Q: The target is a 3D domain-containing protein from Listeria: MPNAASWQSDAEVNADKAAELEQQLAERNQEIERLKKQLSSSKVNTAPSIKTHWQTGEFTAYYPPTDVSEHAMQGNGITAQGDNLHKSQTCEGYQIVAAPPEIPFNTKLEIEVNGNVIRAIVRDRGGAIKGSKFDIALSDKSSATNFGRQSGKWRIIN

The starting design is a 64-residue minibinder: PRYEDYYSEEEIFNMLIKLLIKAKQGDKDALLRFILFAEGYFEDGYISEETYEKLLKIAEEALR

Predicted structure:
């Protein structure tokens, strides 16, 4: 009777994956440095636009509430990064959005929804904002309600 | 929206490693995400300078 006692520890599997990743990452180091140089060099005269490919996403809207009773659902009008949505829904000329935590604050995006392209900046979070869902900061309840929930596309820009 | 939980430093590290794996497989979007997100998380204070430099070194050696 064959007794194939095959065992691998979690440490052995993780070590193999780490070694494979390190080899793979070494093959791409020059591309990373080229990209960094390309970005730095372009800033001297003209900067080329660096954009990822479009990805599908879901978009809702929110607003700074005028009534404390709405704070549980809409927040208090202050973004996670300290923007006062009662005064403005833009930051540095970009539309303020809430984005999933796997997208860092201050990441700039283009969002295509309802036939329009919006340049946006991640300044906020939300409990329902996960995966590929985004929440667009608008000025009032009526605007947010009219926006509703829409499918669209997004991409990261620099 | 209400203030929400942040990813832990370990979760961010693991997410960034997954991006590098995709980048190595030829996903150029994942490479751009890695560069921008690693820097963004470091500037936001969610990963330490030591972790950020470790990630860059891993990427440099792996993507050479």
């Amino acid at each position: 009777m064959p007794n194939a006692a095959s065992w691998q520890s979690d440490a052995e599997v993780n070590a193999d994956k780490a070694a494979e990743l390190e080899q793979q990452l070494a093959e791409r180091n020059q591309e990373i440095e080229r990209l960094k140089k390309q970005l730095s060099s372009s800033k001297v005269n003209t900067a080329p636009s660096i954009k990822t490919h479009w990805q599908t996403g879901e978009f809702t809207a929110y607003y700074p509430p005028t009534d404390v009773s709405e704070h549980a659902m809409q927040g208090n009008g202050i973004t996670a990064q300290g923007d006062n949505l009662h005064k403005s829904q833009t930051c540095e000329g970009y539309q303020i959005v809430a984005a999933p935590p796997e997208i860092p604050f201050n990441t700039k995006l283009e969002i295509e929804v309802n036939g329009n392209v919006i340049r946006a900046i991640v300044r906020d979070r939300g409990g329902a904002i996960k995966g590929s869902k985004f929440d667009i900061a608008l000025s009032d309840k009526s605007s947010a309600t009219n926006f509703g929930r829409q499918s669209g596309k997004w991409r990261i820009i620099n | 929206p209400r203030y929400e939980d942040y990813y832990s430093e370990e979760e961010i590290f693991n997410m960034l490693i997954k991006l590098l794996i995709k980048a190595k497989q030829g996903d150029k979007d994942a490479l751009l995400r890695f560069i921008l997100f690693a820097e963004g998380y470091f500037e936001d204070g969610y990963i330490s300078e030591e972790t950020y430099e470790k990630l860059l070194k891993i990427a440099e050696e792996a993507l050479r």

Where do they meet?

A: The binder's second helix lies against the target's P101–F105 loop, I156 and the stretch from I50 to Q55. Its N-terminal loop reaches toward target Y62, A72 and R125. All structures here, and all verdicts on whether binding rises, falls or holds, come from computation rather than measurement.

Q: Each step starts from the best design so far. What does F37→I do in the binder's second helix?

A: It is disfavored by the calculation. The phenylalanine rests on a hydrophobic patch formed by target I103, P104 and I156. The variant cannot be placed reliably, so its contacts are unknown, but a smaller, branched side chain may cover that patch poorly.

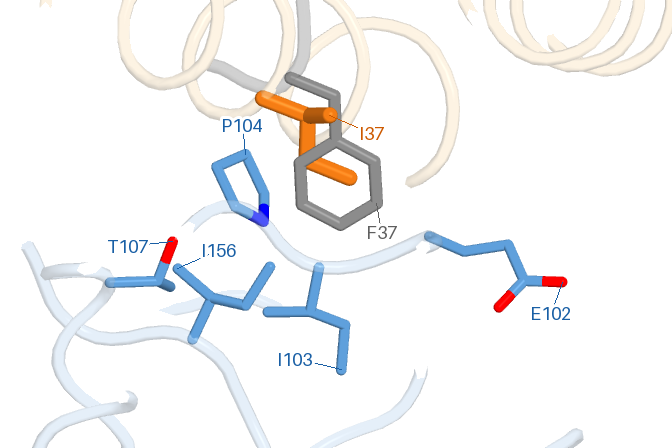
F37→I near target I103, P104 and I156, with the old side chain gray, the new one orange and target residues blue. Each close-up shows one of several predicted models, with close polar atoms joined by dashes; the text follows the consensus of the predictions, so the two can differ.

Q: And Y41→H, a turn further along?

A: Computed binding goes up sharply, and the swap is kept. Tyrosine hydrogen-bonds to the backbone of target P101 and E102 and leans on P104. Histidine retains the E102 bond and the P104 contact. The binder shifts, bringing its Y6 against target R125 and its F37 against target E102, so the smaller ring may allow better seating.

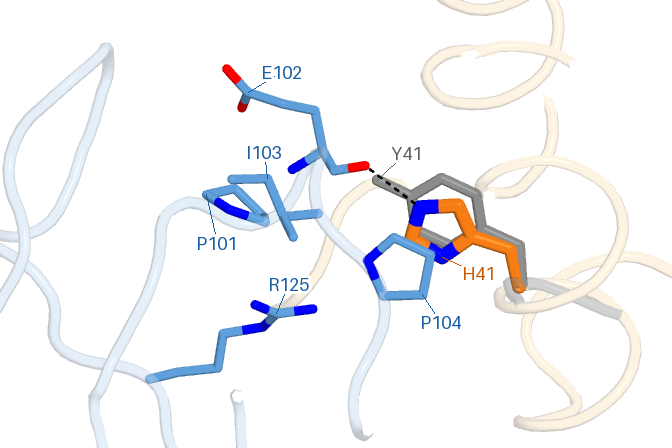
Y41→H beside target P101, E102 and P104, with the old binder laid onto the new pose.

Q: What about E4→D in the N-terminal loop?

A: It is predicted to be neutral and is not kept. Glutamate grazes target G127, while aspartate grazes A80. Binder P1 gains contact with target Y62, R125 and G126, but neither acid seems to contribute much itself.

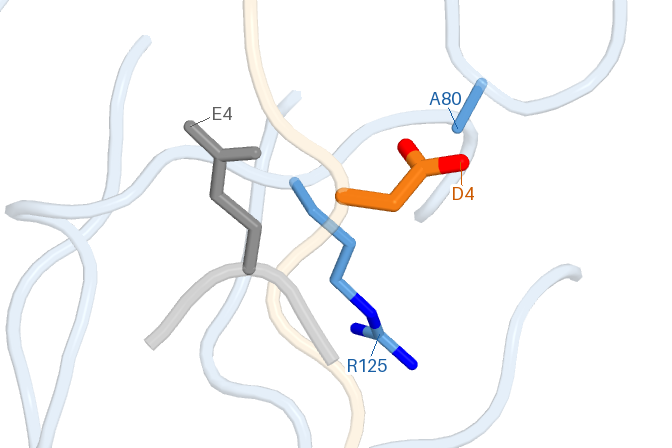
E4→D near target A80 and R125.

Q: Suppose Y6→F in that loop comes with F13→L in the first helix?

A: The predicted effect is negative. Y6 lies against target F105 and R125, whereas phenylalanine finds no lasting contact. Position 13 has none either way. The hydroxyl may help position the ring, though the two swaps cannot be separated.

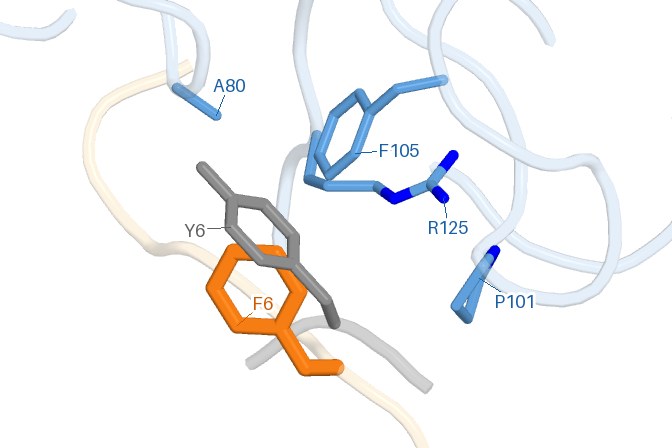
Y6→F near target F105 and R125.

Q: How do Y7→N in the loop and D44→I in the second helix fare?

A: They are strongly disfavored by the calculation. Y7 sits against target P101 and E102, but asparagine only brushes P101. Isoleucine still touches target F105 but lacks the aspartate's hydrogen bond to its backbone. Binder Y6 also leaves target R125. Losing the ring, the backbone bond or both could be responsible.

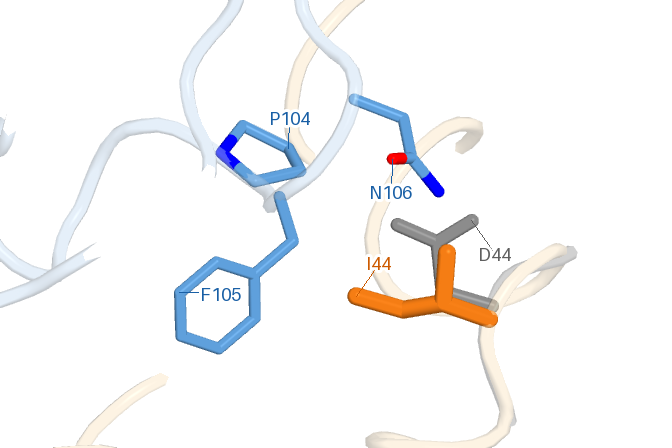
D44→I beside target P104, F105 and N106, with the old binder laid onto the new pose.

Q: What happens with L32→Q in the second helix?

A: Computed binding goes down steeply. Leucine nestles against target I50 and T52, and glutamine keeps only I50. This surface probably prefers a nonpolar partner, and a new contact between binder E60 and target L35 does not compensate.

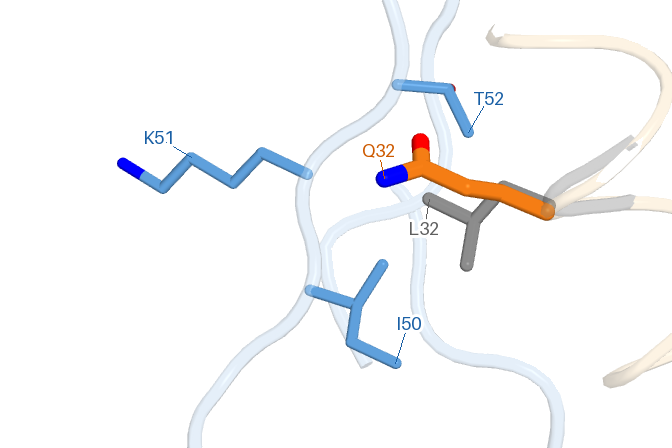
L32→Q near target I50, K51 and T52, with the old binder laid onto the new pose.

Q: And Y7→F by itself?

A: It is predicted to be beneficial and joins H41 in the best design so far. The ring stays against target P101 and E102, although the hydrogen bond to E102 disappears. The ring appears to be the useful part; the hydroxyl's bond may not repay the cost of shedding water.

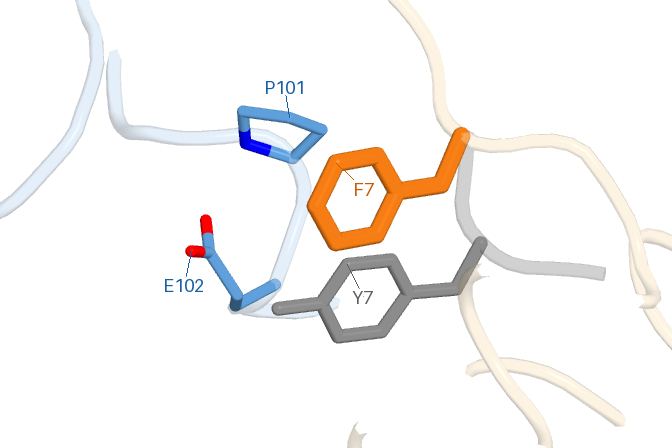
Y7→F beside target P101 and E102.

Q: What does K24→R do in the first helix?

A: Computed binding holds about level, so lysine stays. It touches target L25, while arginine has no persistent partner, suggesting that this contact matters little.

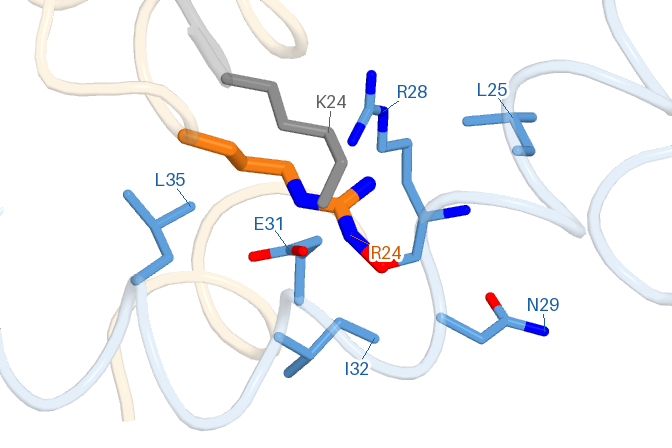
K24→R with target L25, R28 and I32.

Q: And L19→M in the same helix?

A: The predicted effect is strongly negative. Neither side chain steadily touches the target, so direct contacts don't explain it. As the pose moves, binder E4 loses its backbone bond to target K130, and binder D5 trades target G126 and G127 for a salt bridge with K130. Altered packing within the binder is one possible cause.

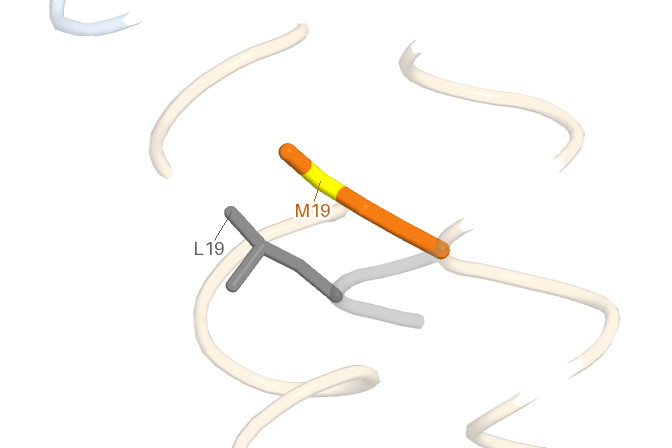
L19→M, with no target residue close enough to draw.

Q: Back in the loop, what about Y6→W?

A: It is predicted to be highly deleterious. Tryptophan gives up the tyrosine's contacts with target F105 and R125 and merely skims P101. Binder E4 and D5 lose their hydrogen bonds to the target, although binder P1 gains contacts. The larger ring probably does not fit the tyrosine's space.

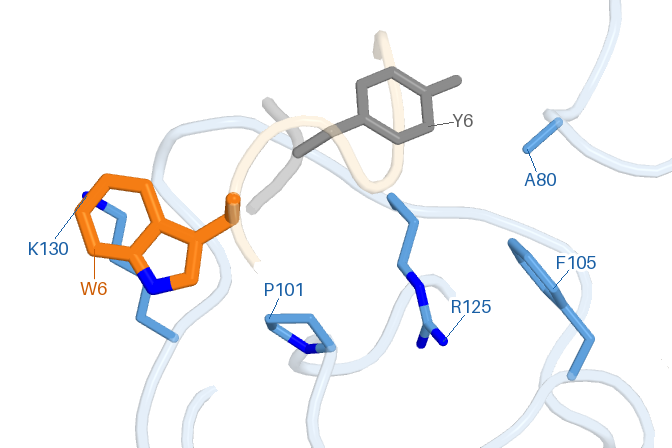
Y6→W near target P101, F105 and R125.

Q: What comes of E4→R in the loop with K28→E in the second helix?

A: The pair is favored by the calculation, and both are carried forward. E4 offers only a backbone hydrogen bond to target K130. Arginine instead forms a salt bridge with target D124, bonds to the I78 backbone and lies along A80 and R125. Binder P1 settles onto target Y62, R125 and G126, while binder D5 leaves G126 and G127. Position 28 makes no stable contact either way, so arginine is the likelier contributor, though this step does not isolate it.

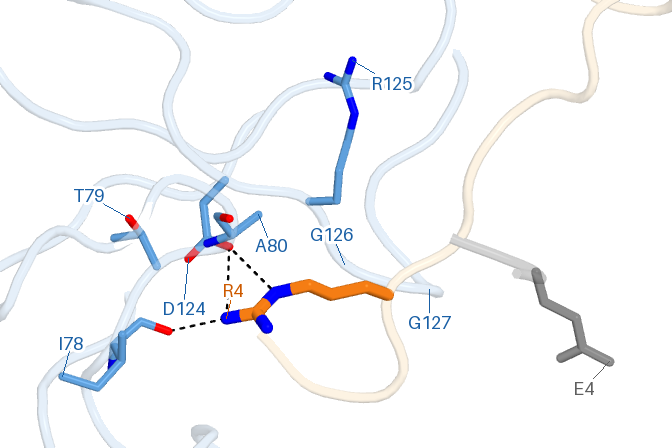
E4→R among target I78, A80, D124 and R125, with the old binder laid onto the new pose.

Q: How about E53→Q in the third helix?

A: It is predicted to be neutral and is set aside. Neither residue engages the target. A shift brings binder L31 to target I32, and binder L63 to target N29 and I32, without evident benefit.

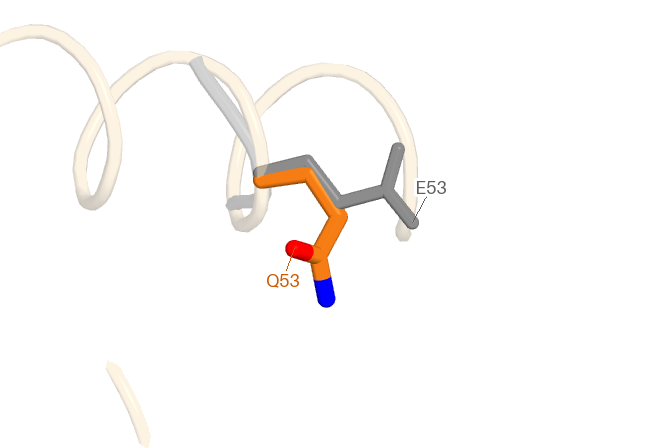
E53→Q, with the old binder laid onto the new pose and no target residue close enough to draw.

Q: And I35→T in the second helix?

A: Computed binding is essentially unchanged, and isoleucine stays. It contacts target L35 and L39, whereas threonine scarcely reaches L39. This hydrophobic contact seems dispensable.

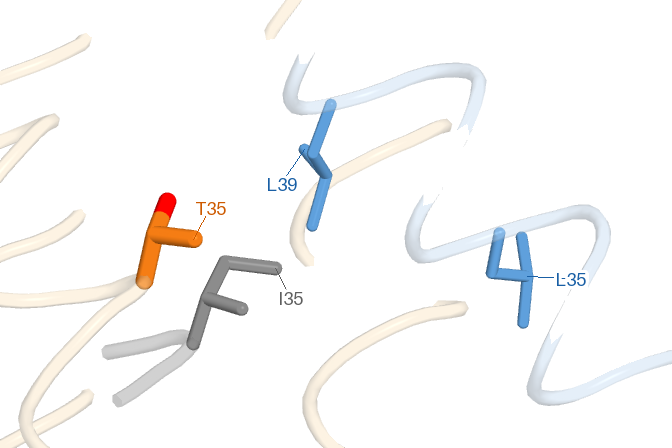
I35→T beside target L35 and L39.

Q: What if R4→S is combined with G40→M in the second helix?

A: The calculation strongly disfavors them. Serine loses the arginine's whole network, including the bridge to target D124, and binder P1 leaves target Y62, R125 and G126. Glycine lightly touches target P104, while methionine reaches N106 and T107. The lost network, the added bulk or both may be at fault.

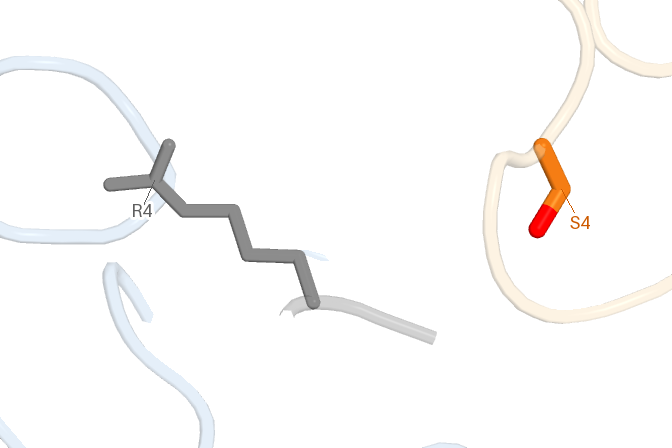
R4→S, with the old binder laid onto the new pose and no target residue close enough to draw.

Q: What about D29→E with F37→L, both in the second helix?

A: Computed binding goes far down, and the variant has no dependable placement. Beforehand, D29 touches target T52 and hydrogen-bonds to the backbone and side chain of H53, while F37 covers target E102–P104 and I156. A longer acid could misalign those bonds, and leucine lacks the broad ring, but neither swap can be singled out.

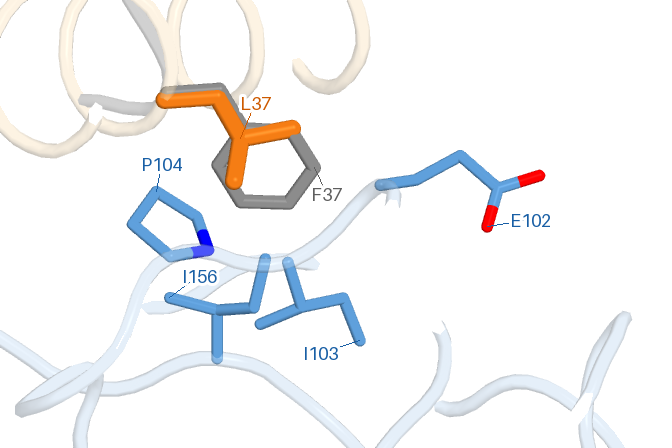
F37→L near target E102, I103, P104 and I156, with the variant laid onto the earlier design's pose.

Q: How does R2→M fare, near the binder's N-terminus?

A: The predicted effect is neutral, so arginine remains. It touches target A72 and M73, and its backbone hydrogen-bonds to that of G127. Methionine holds none of these contacts, and binder P1 loses target D135, so they appear to add little.

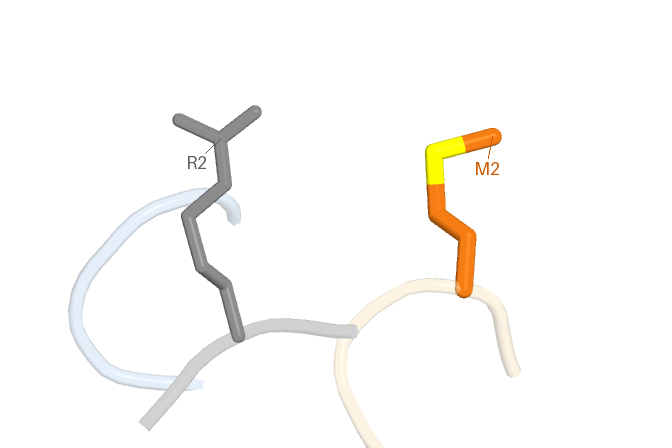
R2→M, with the old binder laid onto the new pose and no target residue close enough to draw.

Q: And R4→F with K57→Y in the third helix?

A: Together they are predicted to be deleterious. Phenylalanine lies against target T79, A80 and R125 but cannot make the D124 salt bridge or the I78 hydrogen bond. Binder P1 also loses target D135. Position 57 has no regular target contact either way, which suggests, without proving, that the missing polar bonds matter.

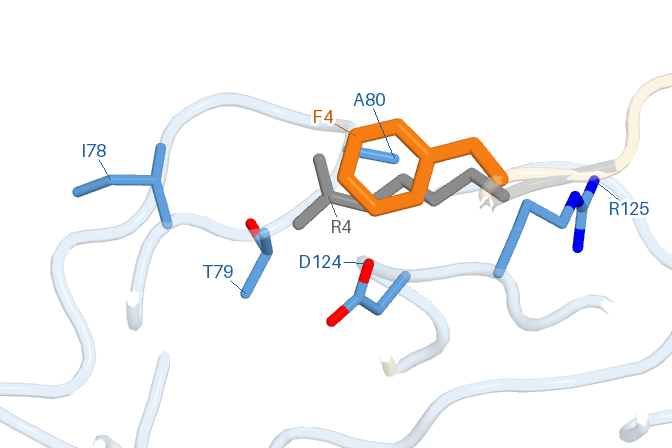
R4→F among target T79, A80, D124 and R125, with the old binder laid onto the new pose.

Q: What does R4→S do alone?

A: Computed binding goes down. A backbone bond to target K130 replaces the arginine's network. Binder D5 moves onto target R125–G127, while binder P1 loses target Y62, R125 and G126. This isolates the arginine's advantage over serine. The drop is smaller than with G40→M included, so methionine probably adds harm of its own.

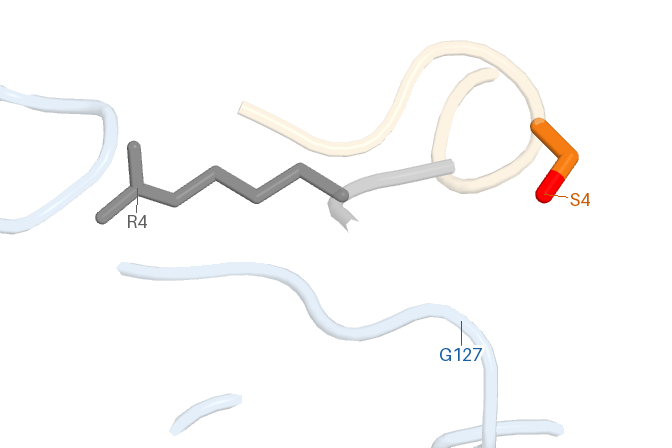
R4→S near target G127, with the old binder laid onto the new pose.

Q: And D5→E, next door in the loop?

A: The calculation shows no clear preference, and aspartate stays. Both acids form a salt bridge with target K130, although the longer one leans on G127 instead of K130. As the pose shifts, binder K24 meets target L21 and Q24, and binder E10 approaches the like-charged target D10. The preserved bridge may be why either length is tolerated.

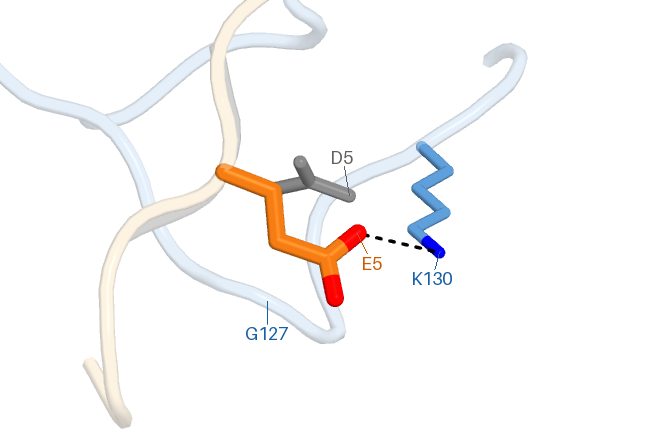
D5→E beside target G127 and K130, with the old binder laid onto the new pose.

Q: Which design comes out best overall?

A: The one carrying E4→R, Y7→F, K28→E and Y41→H. Its computed binding is far above that of the start, and its interface is predicted with confidence. Its sequence is: PRYRDYFSEEEIFNMLIKLLIKAKQGDEDALLRFILFAEGHFEDGYISEETYEKLLKIAEEALR

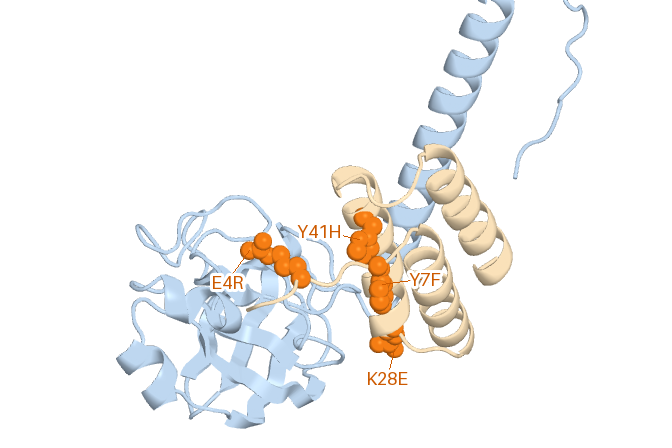
The final complex, with the target pale blue, the binder pale orange and the side chains that differ from the start as orange spheres.

Q: So what does this target want from a binder?

A: The predictions favor a helix seated closely against the target's P101–F105 loop. That means phenylalanine at binder position 37 over target I103, P104 and I156, and a compact histidine at 41 bonding to the target's E102 backbone. Binder position 32 does best with nonpolar leucine against target I50 and T52. The hydrogen bonds from binder D29 to target H53, and from binder D44 to target F105, look worth keeping, though both positions change only in paired swaps.

In the binder's N-terminal loop, the predictions favor arginine at 4, reaching target D124 and the I78 backbone, tyrosine at 6 against target F105 and R125, and phenylalanine at 7 against target P101 and E102. Binder positions 2, 5, 24, 35 and 53 tolerate the swaps tried.

The calculation disfavors a smaller aliphatic residue at binder position 37, glutamine at 32, tryptophan at 6, serine at 4 and probably bulk at 40. It also favors leaving binder L19 alone, even though that residue has no lasting contact with the target.